# Mutations at the interface of a nanobody and an ArsR/SmtB family regulator

## The starting design

The starting design was a 125-residue nanobody (VHH) directed at a metalloregulator ArsR/SmtB family transcription factor from Brevundimonas. All structures and binding outcomes described here are computational predictions, presumably reasonable but not measured.

Target sequence: MQPLSHPPDDALSLERIFHALGDPARLTIFRRIARGDGLACGEVCAVMPRSTLSVHTRILRDAGLIRSERRGKSVISRVRAEALEARFPGLLNLALTAPAVTFD

Starting nanobody: QVQLVETGGGLVQTGGSLRLSCKASGRTYSVFSMGWFRQAPGKERDFVAKIWFGDGSTTYADSVKGRFTISRDNASNMVYLLMNNLKPEDTAVYYCAASSKLSEYRVGEDFFDYWGQGTQVTVSS

The predicted pose of the binder on its target:
């Protein structure tokens, strides 16, 4: 069983983070992961296919926004809060609490 | 490095209303939840209400649901507890609490990192 790949804390980059969060679905997914339980298929599979969710979480993981671990047959994701706050103070507050842009 | 100051406690008659206020200062950008606990004489400190800063979701203890409302003013870092239809059993010291941890649903004392000194609420018959 191979572990999932994550960038090291000192390689986090602002431009990759902004790219990863620059999608309405990914921002929504990121905010749901931040609720503290990690993202499980049961909460989100009613909204989108598992393959689509997997692509979005891979993008978030590759940007260093989340850390994912295999637990049995499940994958559990959590926000890398300590690393993000240490490298980019205040970024999490903006990402998690700022009003979403609505389409006019 | 977050400080919390409660105001608004006092004496009120049964059926009355009070609004408690909590001002957060310091590194407030690191706070993602704030809430209220209370401790009656001779009792353990009990959860009252919490607001999650992500989407404004609120959680209440069953004993206060429908009577108490927690709200937040983002601009001033103020959190309020509006207490309506107060009963003698609501008499307690009320504590403001804050958390830098990420969870919408956790309400235990160990979830909260910062605490105020408390304000007395006394509900008379």
């Amino acid at each position: 069983m191979q572990p999932l790949s994550h960038p090291p804390d000192d390689a986090l980059s602002l431009e990759r983070i902004f790219h990863a969060l620059g999608d309405p679905a990914r921002l929504t997914i990121f905010r749901r992961i931040a609720r503290g339980d990690g993202l499980a298929c049961g909460e989100v599979c009613a909204v989108m296919p598992r393959s689509t969710l997997s692509v979005h979480t891979r993008i978030l993981r590759d940007a260093g926004l989340i850390r994912s671990e295999r637990r049995g047959k499940s994958v559990i994701s959590r926000v890398r809060a300590e690393a993000l706050e240490a490298r980019f103070p205040g970024l999490l507050n903006l990402a998690l609490t700022a009003p979403a842009v609505t389409f006019d | 490095q977050v400080q919390l100051v409660e105001t608004g406690g006092g004496l009120v008659q049964t059926g009355g209303s009070l609004r408690l206020s909590c001002k957060a200062s310091g590194r407030t950008y690191s706070v993602f939840s704030m809430g209220w606990f209370r401790q009656a004489p001779g009792k353990e400190r009990d959860f009252v209400a919490k607001i999650w800063f992500g989407d404004g979701s609120t959680t209440y203890a069953d004993s206060v649901k429908g009577r108490f409302t927690i709200s937040r003013d983002n601009a001033s870092n103020m959190v309020y507890l509006l207490m309506n239809n107060l009963k003698p059993e609501d008499t307690a010291v009320y504590y403001c609490a804050a958390s830098s941890k990420l969870s919408e649903y956790r309400v235990g004392e160990d979830f909260f990192d910062y605490w105020g000194q408390g304000t007395q609420v006394t509900v008379s018959s």

Numbering is sequential along each chain, without an antibody scheme. In CDR1, Y29 lay against target E85, P89 and G90 and made a backbone hydrogen bond with N93, while F32 rested on target L92, N93 and L96. W52 in CDR2 covered target A34 and R35. In CDR3, L102 met target A34, V79 and L96, and E104 engaged target R35. Each variant carried one mutation in the nanobody and was compared with the reference, the best design up to that point.

## Around target R35

E104M replaced a glutamate that lay along target R35, joined to it by a salt bridge and a backbone-to-backbone hydrogen bond. The mutation was expected to strengthen the complex and was carried forward. Methionine kept the packing and the backbone bond, nanobody D55 took over the salt bridge, and L102 gained contact with target A81. Position 104 apparently needed no charge when another acid could pair with the arginine.

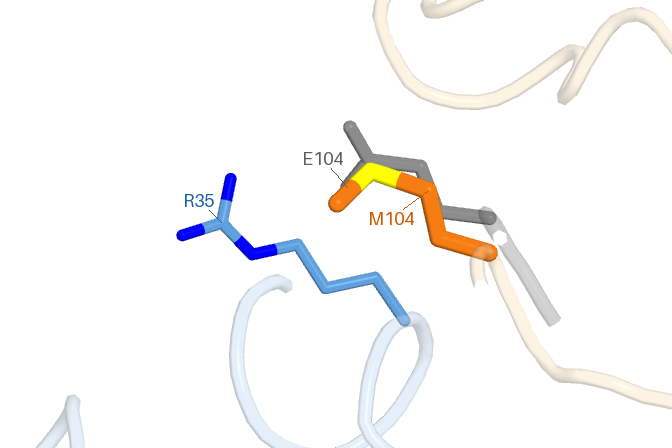
E104M beside target R35, with the old side chain in gray, the new one in orange and target residues in blue. In every panel, a dashed line is a polar contact in that particular model; the text goes by what most predictions agree on, which may be fewer bonds.

D55G removed the CDR2 aspartate now paired with target R35. Should this change be made, the model indicated, recognition would deteriorate sharply. No reliable binding mode emerged, perhaps because the arginine had lost its remaining acidic partner.

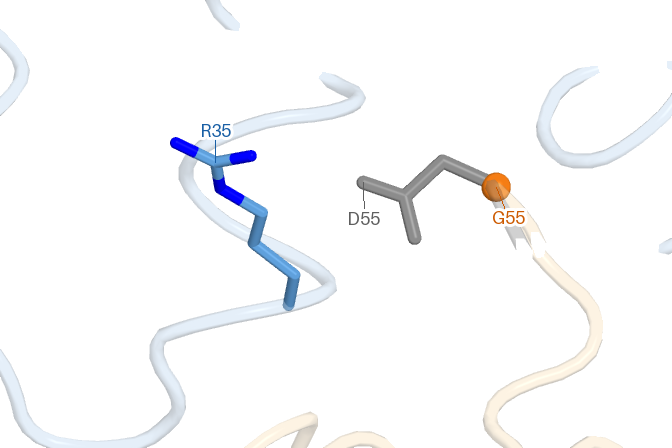
D55G, shown with target R35.

W52D put an acid in place of the tryptophan covering target A34 and R35. Swapped into the reference, it severely impaired predicted binding. The nanobody could not be placed with confidence, suggesting that a charge near R35 was no substitute for the broad indole surface.

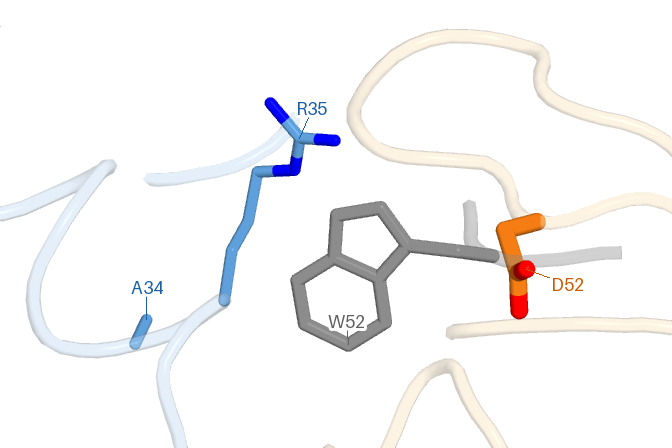
W52D, shown with target A34 and R35.

## CDR3 and the nonpolar patch

L102K altered the leucine that sat among target A34, V79, A81 and L96. It rendered the nanobody a far less potent binder in the prediction. The complex had no dependable geometry, plausibly because burying a charge among nonpolar side chains is costly.

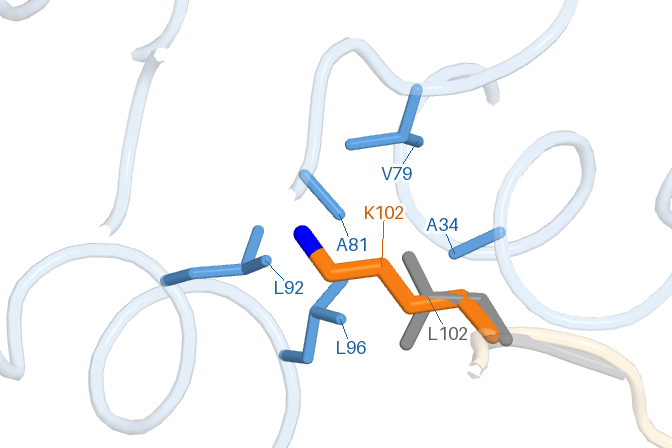
L102K among target A34, V79, A81, L92 and L96.

L102I offered the same patch an isomer of leucine. Set against the reference, its computed binding was much inferior, and its placement was uncertain. Isoleucine branches closer to the backbone, so shape seemed to matter as well as hydrophobicity.

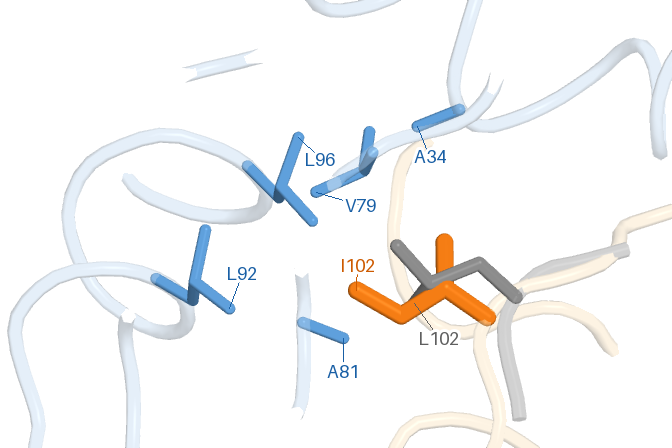
L102I among target A34, V79, A81, L92 and L96.

L102Y exchanged that leucine for a larger, aromatic side chain bearing a hydroxyl. This was expected to weaken the complex greatly. No trustworthy arrangement was found, and the rigid ring may have been too large for the site.

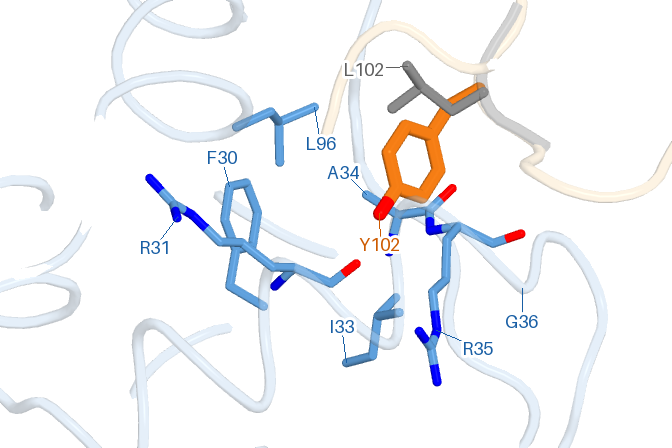
L102Y near target residues including A34, R35, G36 and L96.

L102F presented the patch with a ring lacking the hydroxyl. With this mutation, recognition was forecast to fall steeply, again without a well-defined complex. Polarity alone therefore could not explain the tyrosine result, and the site appeared to select for leucine's size and branching.

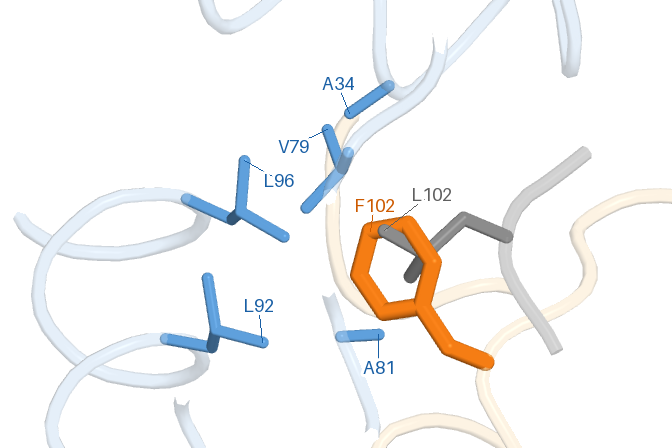
L102F among target A34, V79, A81, L92 and L96.

## The CDR2 loop

W52Y placed a smaller aromatic residue where tryptophan lay on target A34 and R35. Introduced into the reference, it greatly reduced modelled binding. The nanobody's position became uncertain, which suggested that a single ring could not stand in for the indole.

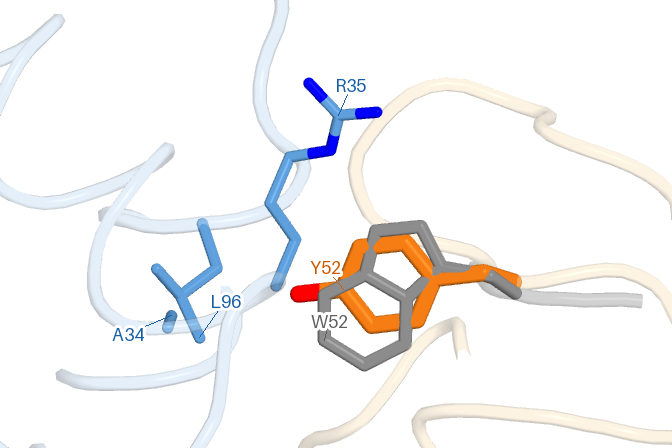
W52Y with target A34, R35 and L96.

W52L gave the same two target residues an aliphatic neighbor. It made the nanobody much less potent in the model, with no convincing docking. Together, the substitutions at 52 pointed to a need for tryptophan's large, flat face.

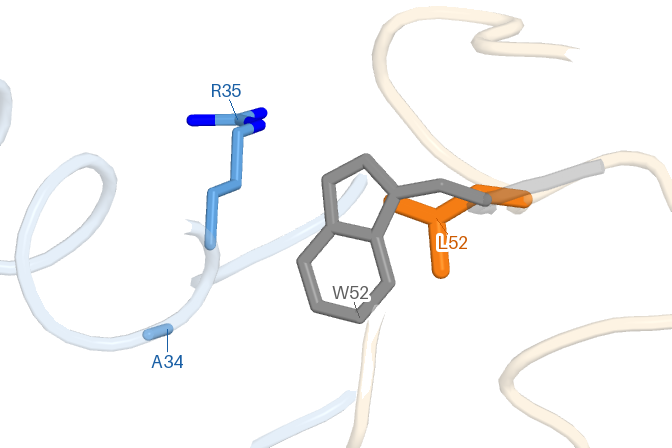
W52L with target A34 and R35.

G54P replaced a glycine that only grazed target L96 and T97. Compared with the reference, the variant's predicted binding was superior, and it became the new reference. Proline settled against both helical residues, and nanobody R106 gained a salt bridge with target D37. The compact ring probably filled a small gap and may also have stiffened the loop.

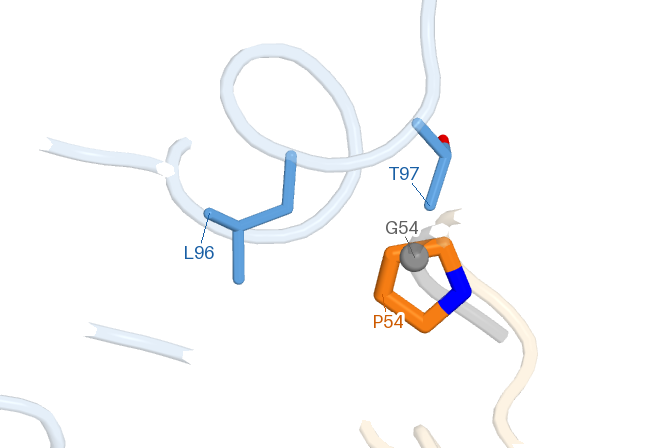
G54P beside target L96 and T97.

P54D substituted an acid for the proline resting on target L96 and T97. The complex was expected to be far weaker, and no credible binding mode was obtained. A carboxylate would presumably be poorly solvated against the leucine, and proline's restraint on the backbone was gone.

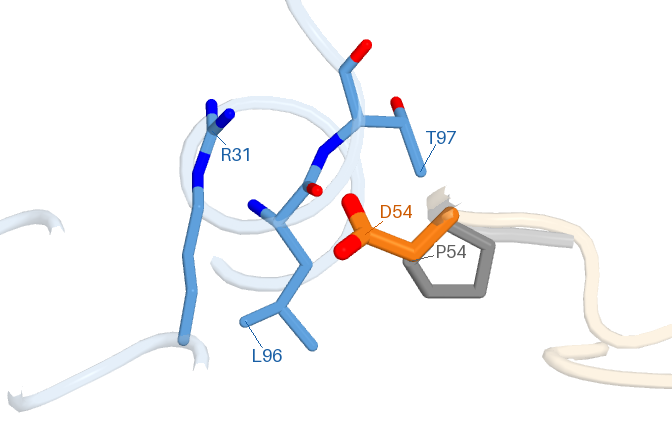
P54D with target R31, L96 and T97.

## CDR1 and CDR3 at the target's loops

Y29N shortened the tyrosine that spanned target E85, P89 and G90 and made a backbone hydrogen bond with N93. With this change, recognition was predicted to decline. Asparagine kept only a marginal contact with N93, probably lacking the reach and surface to cover the target's P89–G90 loop.

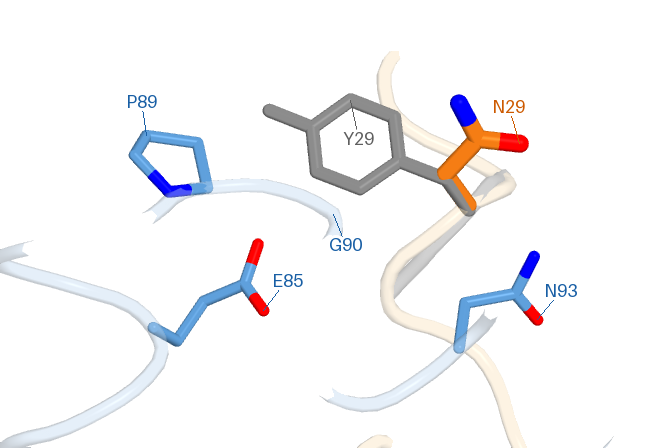
Y29N with target E85, P89, G90 and N93.

S103N lengthened a serine that made only glancing contact with target A34, R35 and D37. Placed in the reference, it boosted computed binding and was retained. Asparagine hydrogen-bonded to the backbone of target G36. Nanobody Y105 gave up its contact with G36 to lie against and hydrogen-bond with target D37, while the R106 salt bridge to D37 disappeared. The longer amide seemed to reach a backbone partner that serine could not, although the rearrangement may also have contributed.

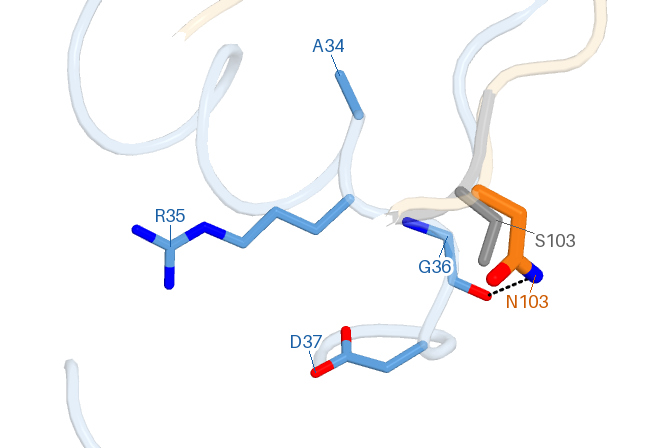
S103N with target A34, R35, G36 and D37.

## CDR2 and CDR3 along the target's helices

D55V replaced the aspartate paired with target R35 by a nonpolar residue of similar size. It left the nanobody far less potent by prediction, with no reliable placement. Since valine fared like glycine, the carboxylate was probably what mattered.

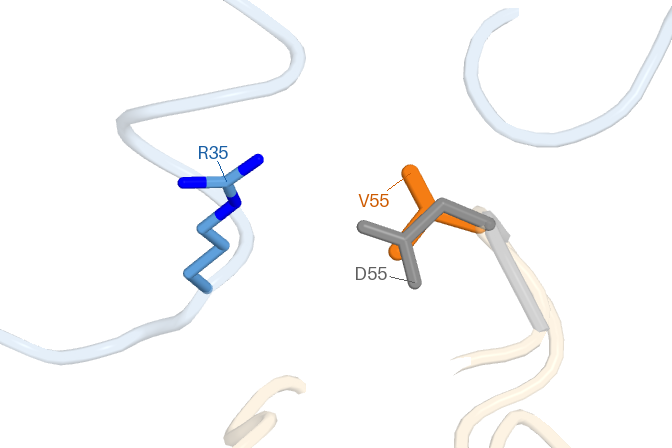
D55V, shown with target R35.

P54F put a large aromatic ring where proline met target L96 and T97. Against the reference, its modelled binding was much inferior. Phenylalanine still touched both residues, but nanobody F32 lost target L96, L102 lost target A34, and Y105 lost its hydrogen bond to target D37. The extra bulk may have levered the other loops out of place.

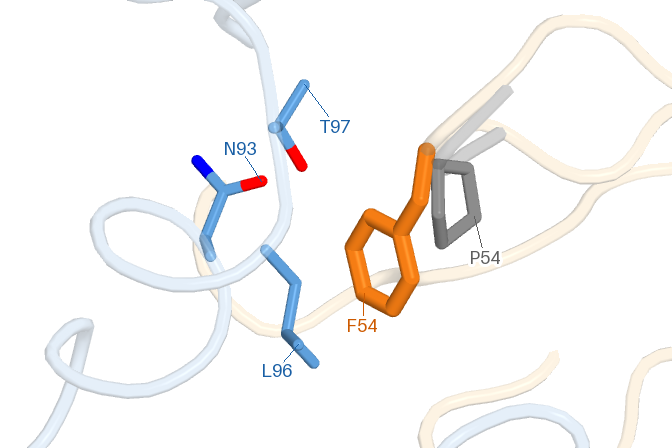
P54F with target N93, L96 and T97.

P54Y tested tyrosine in place of the same proline. It was expected to weaken the complex substantially. Tyrosine rested on target L96 but not T97, while nanobody W52 lost target R35 and L102 lost target A34. This again suggested room for only a compact residue.

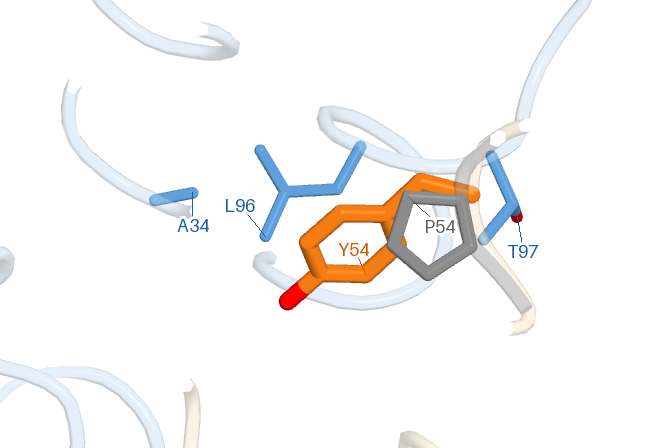
P54Y with target A34, L96 and T97.

Y105D replaced the tyrosine that lay on target R35 and D37 and hydrogen-bonded to the latter. Should it be introduced, recognition would worsen, according to the model. Aspartate made no lasting contact with the target, likely because it was too short and may have been repelled by D37.

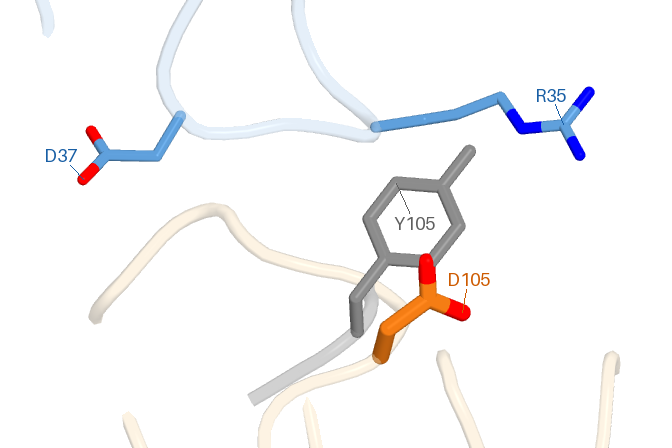
Y105D with target R35 and D37.

F53Y added a hydroxyl to a phenylalanine that just brushed target T97. Swapped into the reference, it did not appreciably alter predicted binding and was not adopted. Tyrosine remained equally peripheral, so the hydroxyl apparently had little to engage.

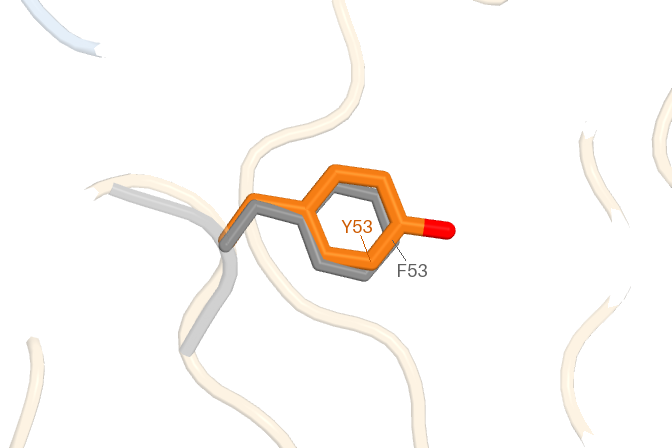
F53Y, with no target residue close enough to be drawn.

## The interface as a whole

The best design combined E104M, G54P and S103N. Its predicted binding was far better than that of the starting design, and its interface was modelled with confidence. That interface also included a salt bridge between R27 in CDR1 and target E85.

Final nanobody: QVQLVETGGGLVQTGGSLRLSCKASGRTYSVFSMGWFRQAPGKERDFVAKIWFPDGSTTYADSVKGRFTISRDNASNMVYLLMNNLKPEDTAVYYCAASSKLNMYRVGEDFFDYWGQGTQVTVSS

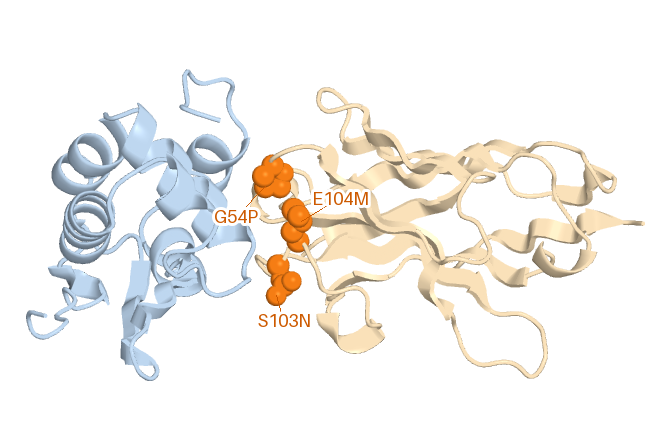
The final complex, with the target in pale blue, the nanobody in pale orange and the side chains that differ from the start as orange spheres.

The predictions favored a binder that surrounded target R35 with a tryptophan face at 52, an acid at 55 and a methionine at 104 that kept the backbone hydrogen bond. On the target's nonpolar surface, they favored leucine at 102, against A34, V79, A81 and L96, and a compact proline at 54, against L96 and T97. F32 shared that surface but was never varied. At the target's loops, they preferred tyrosine at 29 over P89 and G90, asparagine at 103 for the G36 backbone, and tyrosine at 105 for D37. Position 53 accepted either phenylalanine or tyrosine.

The predictions argued against removing the acid at 55, shrinking the aromatic residues at 29, 52 or 105, and placing charged or aromatic side chains at 54 or 102. Even the conservative L102I and W52Y were strongly disfavored, so a close match of shape appeared to count for more than keeping the same chemical class.